Substitutions in a nanobody directed at a Flavobacterium IPExxxVDY family protein

The starting design was a 116-residue nanobody (VHH) modelled against an IPExxxVDY family protein from Flavobacterium, possibly a single domain of it. All structures and binding effects described here came from structure prediction, and none from laboratory measurement.

Target sequence: MKNLFRQKRTTVNTIELIDYPSNSLGFHLGQYLFKKGFNPCTILEKEDIYRLLITKDTSVKEQFGMYFYLFGNGDASFDTLSEMLVGLLAYPFDIKHFCNQYKAGKNALRFYDLDHYKMLHLPLDRIKDTFLIR

Starting binder sequence: QVQLQESGGGLVQAGGSLRLSCVASGRSISNDLTVWFRQAPGKERKFVAAIWGGSTFYAESVKGRFTISRDNAKNTVHLQMNSLKPEDTAVYYCHSVDFDRPEKYWGKGTQVTVSS

Predicted starting complex, target first:
Amino acid sequence: MKNLFRQKRTTVNTIELIDYPSNSLGFHLGQYLFKKGFNPCTILEKEDIYRLLITKDTSVKEQFGMYFYLFGNGDASFDTLSEMLVGLLAYPFDIKHFCNQYKAGKNALRFYDLDHYKMLHLPLDRIKDTFLIR
Amino acid sequence: QVQLQESGGGLVQAGGSLRLSCVASGRSISNDLTVWFRQAPGKERKFVAAIWGGSTFYAESVKGRFTISRDNAKNTVHLQMNSLKPEDTAVYYCHSVDFDRPEKYWGKGTQVTVSS
């Protein structure tokens, strides 16, 4: 019963991110979202956190690769598997990249199902080192 | 040693106007994300308006009444506040963020009081 209270969803507006410590996940998310032109009142979504942690750029191929990474990390949800299929149909000649992303996610420690909103104050480099996100 | 200095606050009757200015010294803030926040007594600081590059952003409560603008020649960001209401009463803070250095700066605030 008490574990249900630890799973409560929190909301964080994009504007709140700029006041996090400069080396933190939150501050880097703020820069990323403002560069994309997001409204400061937009609520931070979990997918944006994954994109910052996993992808190296904003390309559509990297976004599909992110789902292969998440699958390797343990996320076998219908949404993840569906996006992986779309990625294979959209980028059939990039299977090696997608396989490399799957392997990277498998080699990382499991993080996909954590409450990342509670990690916004933590240094981004520390998060990546702790979970072996390469 | 970057400093932000707000000015233009004061007492004004409901329906009136004020123009706030945030003047930066020590470096150019032309490429910064510059944000106006406000804080009423006993309440959390709230977003009002922001400007970055050519983009402007507004809290829903001030859209159509407030206008943020930048004068790069004077290294100044302005907040034009029209149709002021008693609920706009607060200390208004200028906040400037350079994501690339990175650096963040706060001004000391300017009081805006709107009476009925």

Residues are numbered sequentially along each chain, without an antibody numbering scheme. The binder initially sat across a largely helical, hydrophobic face. Its framework residues Val35, Phe37 and Phe47 lay against target Ile15, with Phe47 also reaching Pro40 and Cys41. Leu33 in CDR1 met target Ile18 and Phe34. In CDR2, Trp52 rested on target Phe34 and Lys35, and Phe57 on Phe38 and Pro40.

In CDR3, Val97, Phe99, Pro102 and Lys104 gathered around target Phe27. Hydrogen bonds ran from binder His95 to target Asp19, from Asp100 to Gln31, and from Lys104 to the backbone of Tyr20. Each step was compared with the incumbent, the best design up to that point.

Step 1. Were the binder to take on F57D in CDR2, the predicted result would be essentially no change in binding. Phe57 had covered target Phe38 and Pro40, whereas Asp57 hydrogen-bonded to Asn39 and lay against Asn39 and Pro40. Elsewhere, binder His95 and Phe99 gained contacts while Phe37 left target Ile15. Polar contact with this target loop seemed a fair trade for aromatic packing. The starting design remained the incumbent.

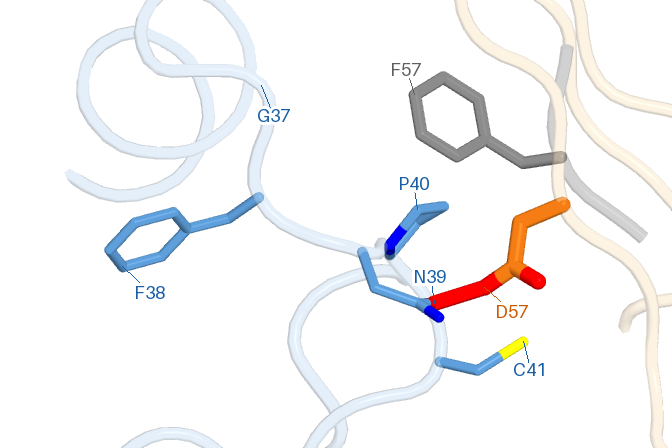
F57D beside target Gly37 to Cys41, with the old side chain in gray, the new one in orange and target residues in blue. Throughout, dashed lines are the polar contacts of just the one model drawn; some don't hold up in repeat predictions, and the text doesn't count them.

Step 2. Within the binder, the W52F change in CDR2 increased predicted affinity for the target. Phe52 lay against target Phe34 and Lys35, just as Trp52 had. The smaller ring may have fitted this stretch of helix more comfortably, although the unchanged contacts did not show why. W52F became the incumbent.

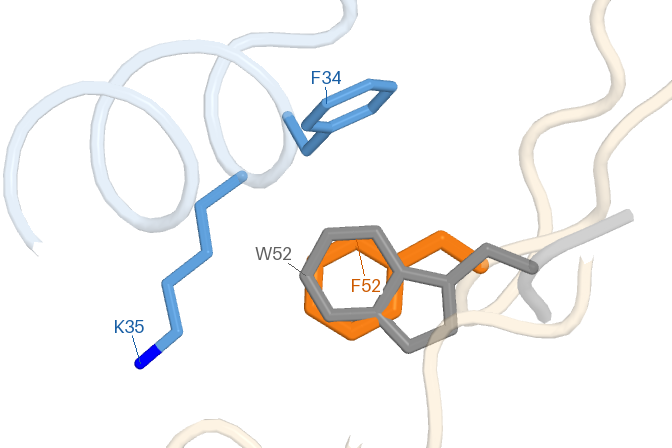
W52F with target Phe34 and Lys35.

Step 3. The F52M variant was computed to bring no real gain or loss. Methionine preserved the packing against target Phe34 and Lys35, suggesting that a flexible hydrophobic chain could serve here as well as a ring. Phe52 stayed.

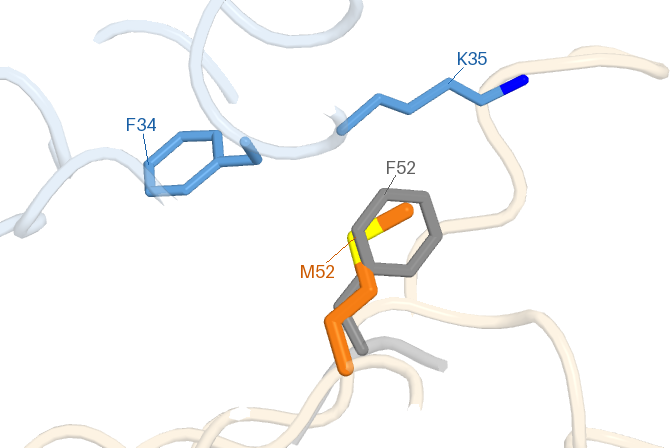
F52M with target Phe34 and Lys35.

Step 4. With K104N in CDR3, the expected result was a large loss of binding. In the incumbent, Lys104 hydrogen-bonded to the backbone of target Ile18 and Tyr20 while lying against Phe27. The variant yielded no reliable bound structure, so its contacts could not be read. Asparagine was plausibly too short to reach that backbone, and it lacked the positive charge. Lys104 was retained.

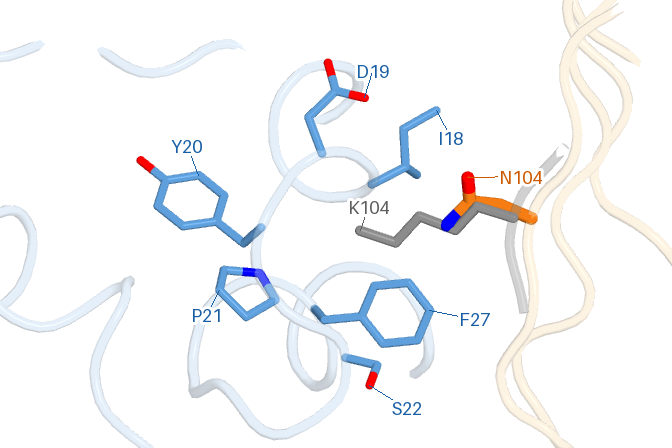
K104N near target Ile18 to Ser22 and Phe27.

Step 5. The K104Y change sharply decreased predicted affinity. No dependable binding arrangement emerged. Tyrosine could in principle pack against target Phe27, but its rigid ring and hydroxyl were probably poor replacements for a flexible chain presenting an ammonium group to backbone carbonyls. The substitution was discarded.

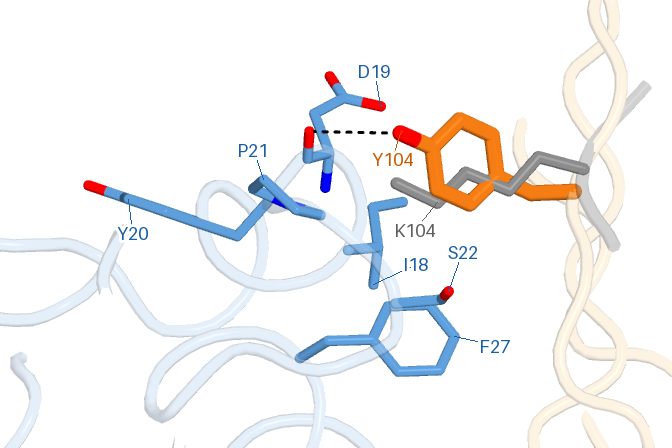
K104Y near target Ile18 to Ser22 and Phe27.

Step 6. The K104M variant was dropped, being modelled to bind far worse. Again the binder could not be placed with confidence. Methionine resembles the greasy stem of lysine but has no charged, hydrogen-bond-donating tip, which suggested that packing on target Phe27 was insufficient by itself.

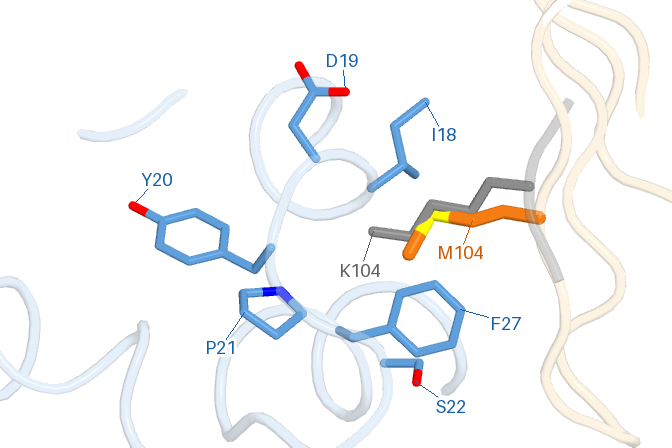
K104M near target Ile18 to Ser22 and Phe27.

Step 7. When the binder took on F52W, F99M and D100Y together, the prediction was a large loss of binding. In the incumbent, Phe99 spanned target Ile18, Phe27, Gly30, Gln31 and Phe34, and Asp100 hydrogen-bonded to Gln31. The variant gave no trustworthy complex. Restoring Trp52 undid an earlier gain, and removing the central Phe99 ring may have been costly, but the individual effects could not be separated. None of the substitutions was kept.

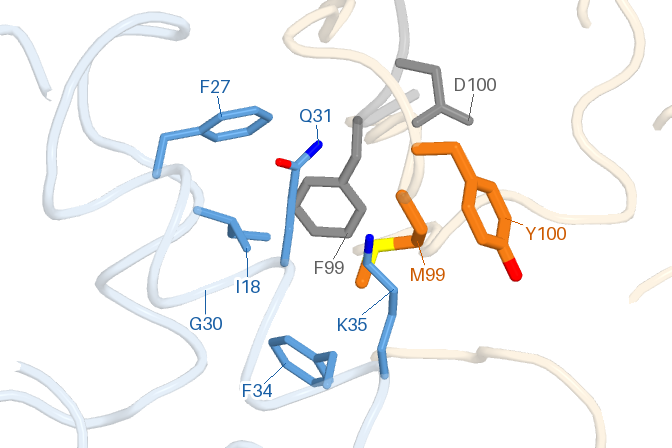
F99M and D100Y with target Ile18, Phe27, Gly30, Gln31, Phe34 and Lys35.

Step 8. Within CDR3, the V97L change greatly reduced computed affinity. Val97 had nestled against target Ile18 and Phe27, but with leucine the binder's position became uncertain. Since both side chains are hydrophobic, the likely problem was shape, with the longer leucine crowding a snug site. Val97 remained.

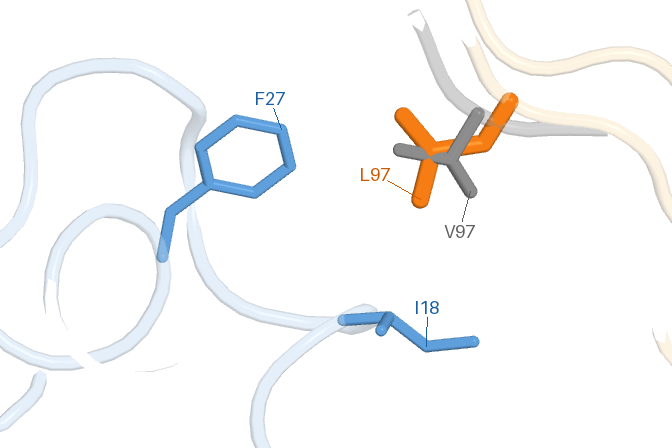
V97L with target Ile18 and Phe27.

Step 9. The A59G variant in CDR2 showed no appreciable gain or loss in predicted binding. Alanine and glycine each only grazed target Cys41, so the methyl group apparently contributed little. The incumbent stood.

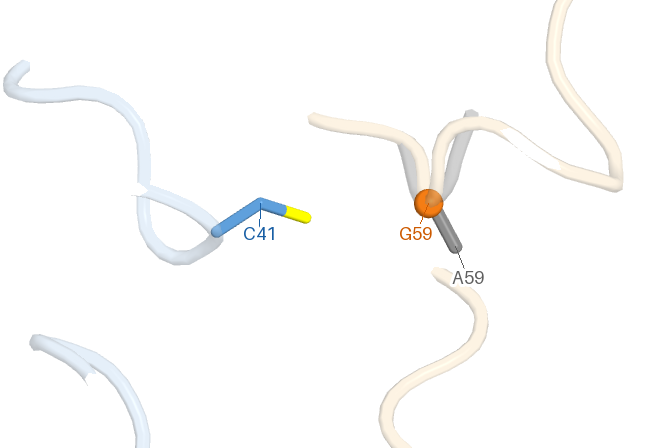
A59G with target Cys41.

Step 10. Were the binder to carry F57L, the modelled result would be a large loss of binding. In this incumbent, Phe57 rested on target Gly37, Asn39 and Pro40, while the leucine variant produced no credible complex. Aspartate had been tolerated in the starting design, so simple loss of the ring was an unconvincing cause, and the contacts offered no other. Phe57 stayed.

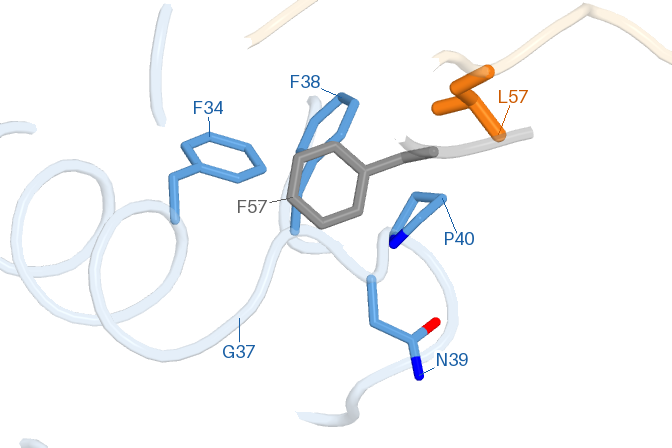
F57L with target Phe34 and Gly37 to Pro40.

Step 11. The P102V change in CDR3 lowered predicted affinity. Valine kept proline's contacts with target Ser22 and Phe27, but binder Asp100 lost its hydrogen bond to Gln31. A side chain branched close to the backbone may have shifted the loop unfavorably. The substitution was not carried forward.

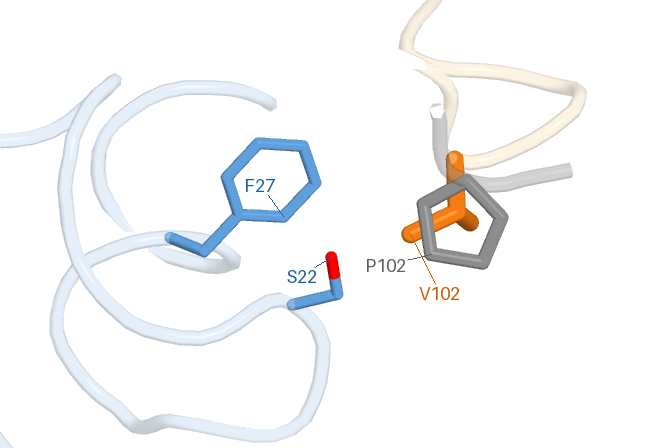
P102V with target Ser22 and Phe27.

Step 12. The variant combining F57G, Y58L and P102R was a keeper, predicted to bind the target better. Gly57 gave up the ring's packing and only brushed target Phe38 and Pro40, while binder Leu33, Ala50 and Phe52 all gained contact with Phe38. Removing the ring may have made room for this. Leu58 skimmed target Cys41, where Tyr58 had made no steady contact. Arg102 kept the packing on target Ser22 and Phe27, added packing and a hydrogen bond with His28, and hydrogen-bonded through its backbone to Ser22. Binder Phe37 left target Ile15, and the bond from Asp100 to Gln31 disappeared, so that bond was evidently dispensable here. No single substitution could be credited, and all three entered the incumbent.

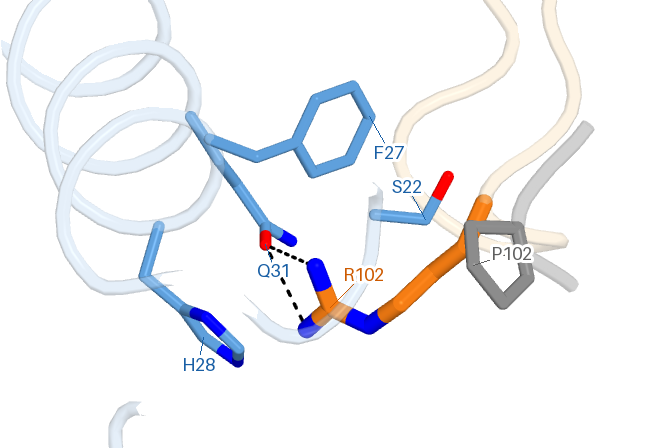
P102R with target Ser22, Phe27, His28 and Gln31.

Step 13. With F52I, L58Y and K104Q together, the expected result was a loss of binding. Ile52 held on to target Phe34 but lost Lys35 and Phe38, and Tyr58, like leucine, hardly met Cys41. Gln104 retained Phe27 and the hydrogen bond to the Ile18 backbone, but not the bond to Tyr20. Binder Leu33 and Ala50 also left target Phe38, and Phe47 left Pro40, although Ala50 gained Pro40 and Ser55 bonded to the Gly37 backbone. Thinner packing and weaker backbone anchoring were both plausible causes. The set was rejected.

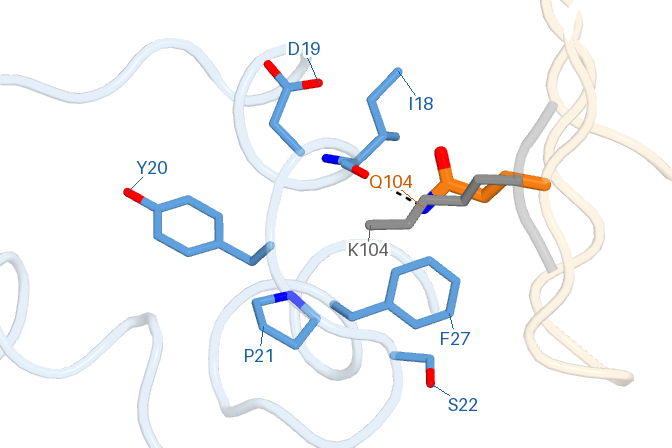
K104Q near target Ile18 to Ser22 and Phe27.

Step 14. Within the binder, the R102A change increased computed affinity. Alanine surrendered arginine's packing on target Ser22, Phe27 and His28, along with the His28 hydrogen bond, and kept only the backbone bond to Ser22. The long side chain had apparently been unnecessary, and immobilizing it may have cost more than its contacts returned. Ala102 joined the incumbent.

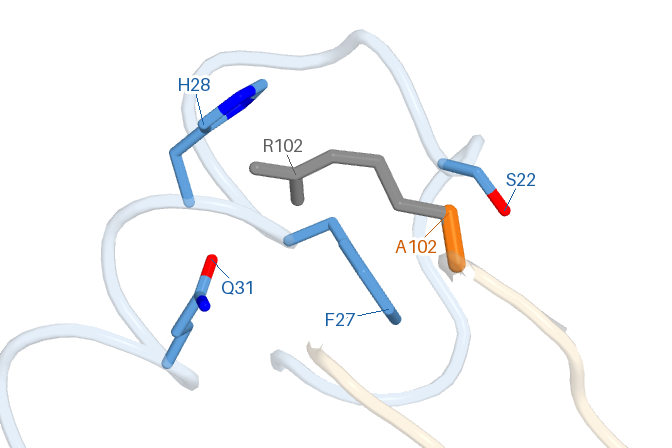
R102A with target Ser22, Phe27, His28 and Gln31.

Step 15. The K104W variant was dropped, with far worse predicted binding. Trp104 still lay against target Phe27, and binder Phe37 gained contact with Ile18, but the hydrogen bonds to the Ile18 and Tyr20 backbone vanished. This supported the inference that lysine's charged tip mattered more than hydrophobic bulk.

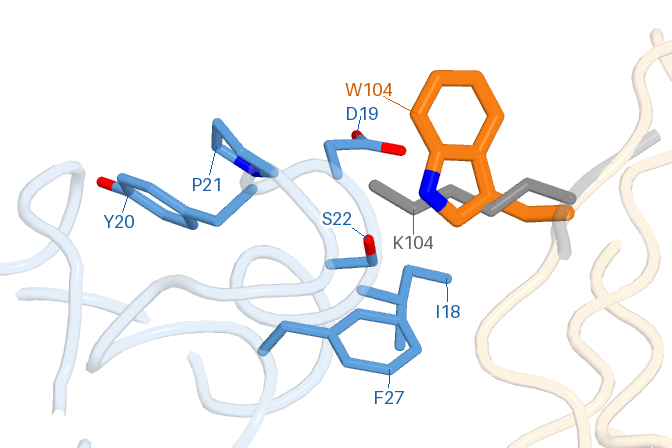
K104W near target Ile18 to Ser22 and Phe27.

Step 16. Were the binder to take on N31T in CDR1, the predicted result would be little or no change in binding. Neither asparagine nor threonine made steady contact with the target, consistent with a position outside the interface. Asn31 was retained.

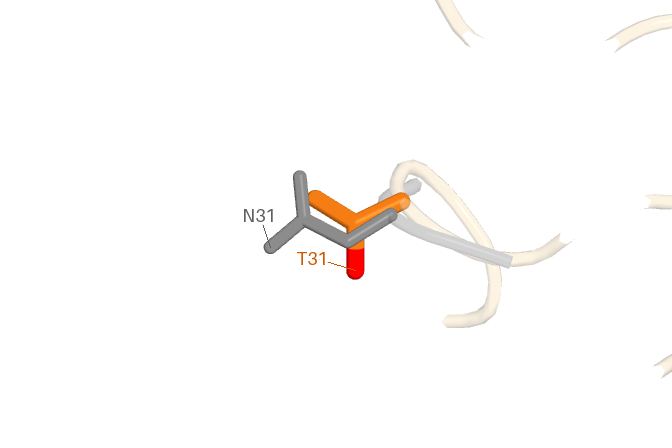
N31T, with no target residue close enough to be drawn.

The best design overall came from step 14 and differed from the start by W52F, F57G, Y58L and P102A. Its interface was modelled with confidence, and it was predicted to bind far better than the starting design.

Final binder sequence: QVQLQESGGGLVQAGGSLRLSCVASGRSISNDLTVWFRQAPGKERKFVAAIFGGSTGLAESVKGRFTISRDNAKNTVHLQMNSLKPEDTAVYYCHSVDFDRAEKYWGKGTQVTVSS

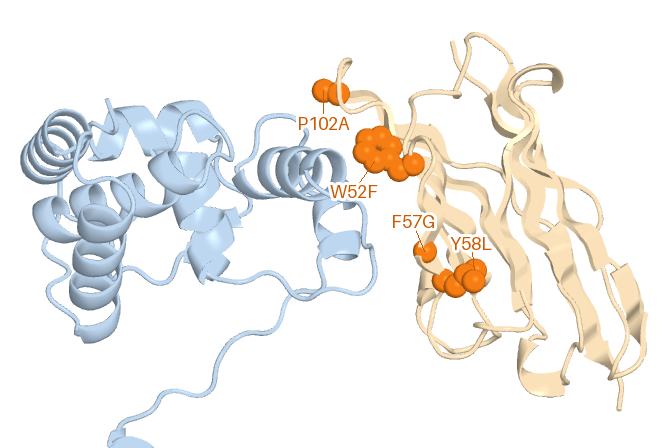
The final complex, with the target in pale blue, the binder in pale orange and side chains differing from the start as orange spheres.

For this target, the predictions favored hydrophobic coverage of Ile18, Phe27, Phe34 and Phe38, bordered by well-placed hydrogen bonds. The clearest preference was for binder Lys104, which reached the backbone of target Ile18 and Tyr20. Every design that replaced it fared worse. Compact Val97 suited the site at target Ile18 and Phe27, beside the broad contact of binder Phe99, which was never changed alone. Binder position 52 favored phenylalanine or methionine over tryptophan against target Phe34 and Lys35, and position 102 did best with a small alanine whose backbone bonded to target Ser22.

The final model also enclosed target Phe38 with binder Leu33, Ala50, Phe52 and Ser55, an arrangement that accompanied Gly57 without being proven to depend on it. Binder Phe47 covered target Ile15 and Pro40, His95 bonded to Asp19, and Asp100 formed a salt bridge with Lys35, though none of these was tested in isolation. The predictions argued against replacing binder Lys104, putting leucine at 57 or 97, or putting valine at 102.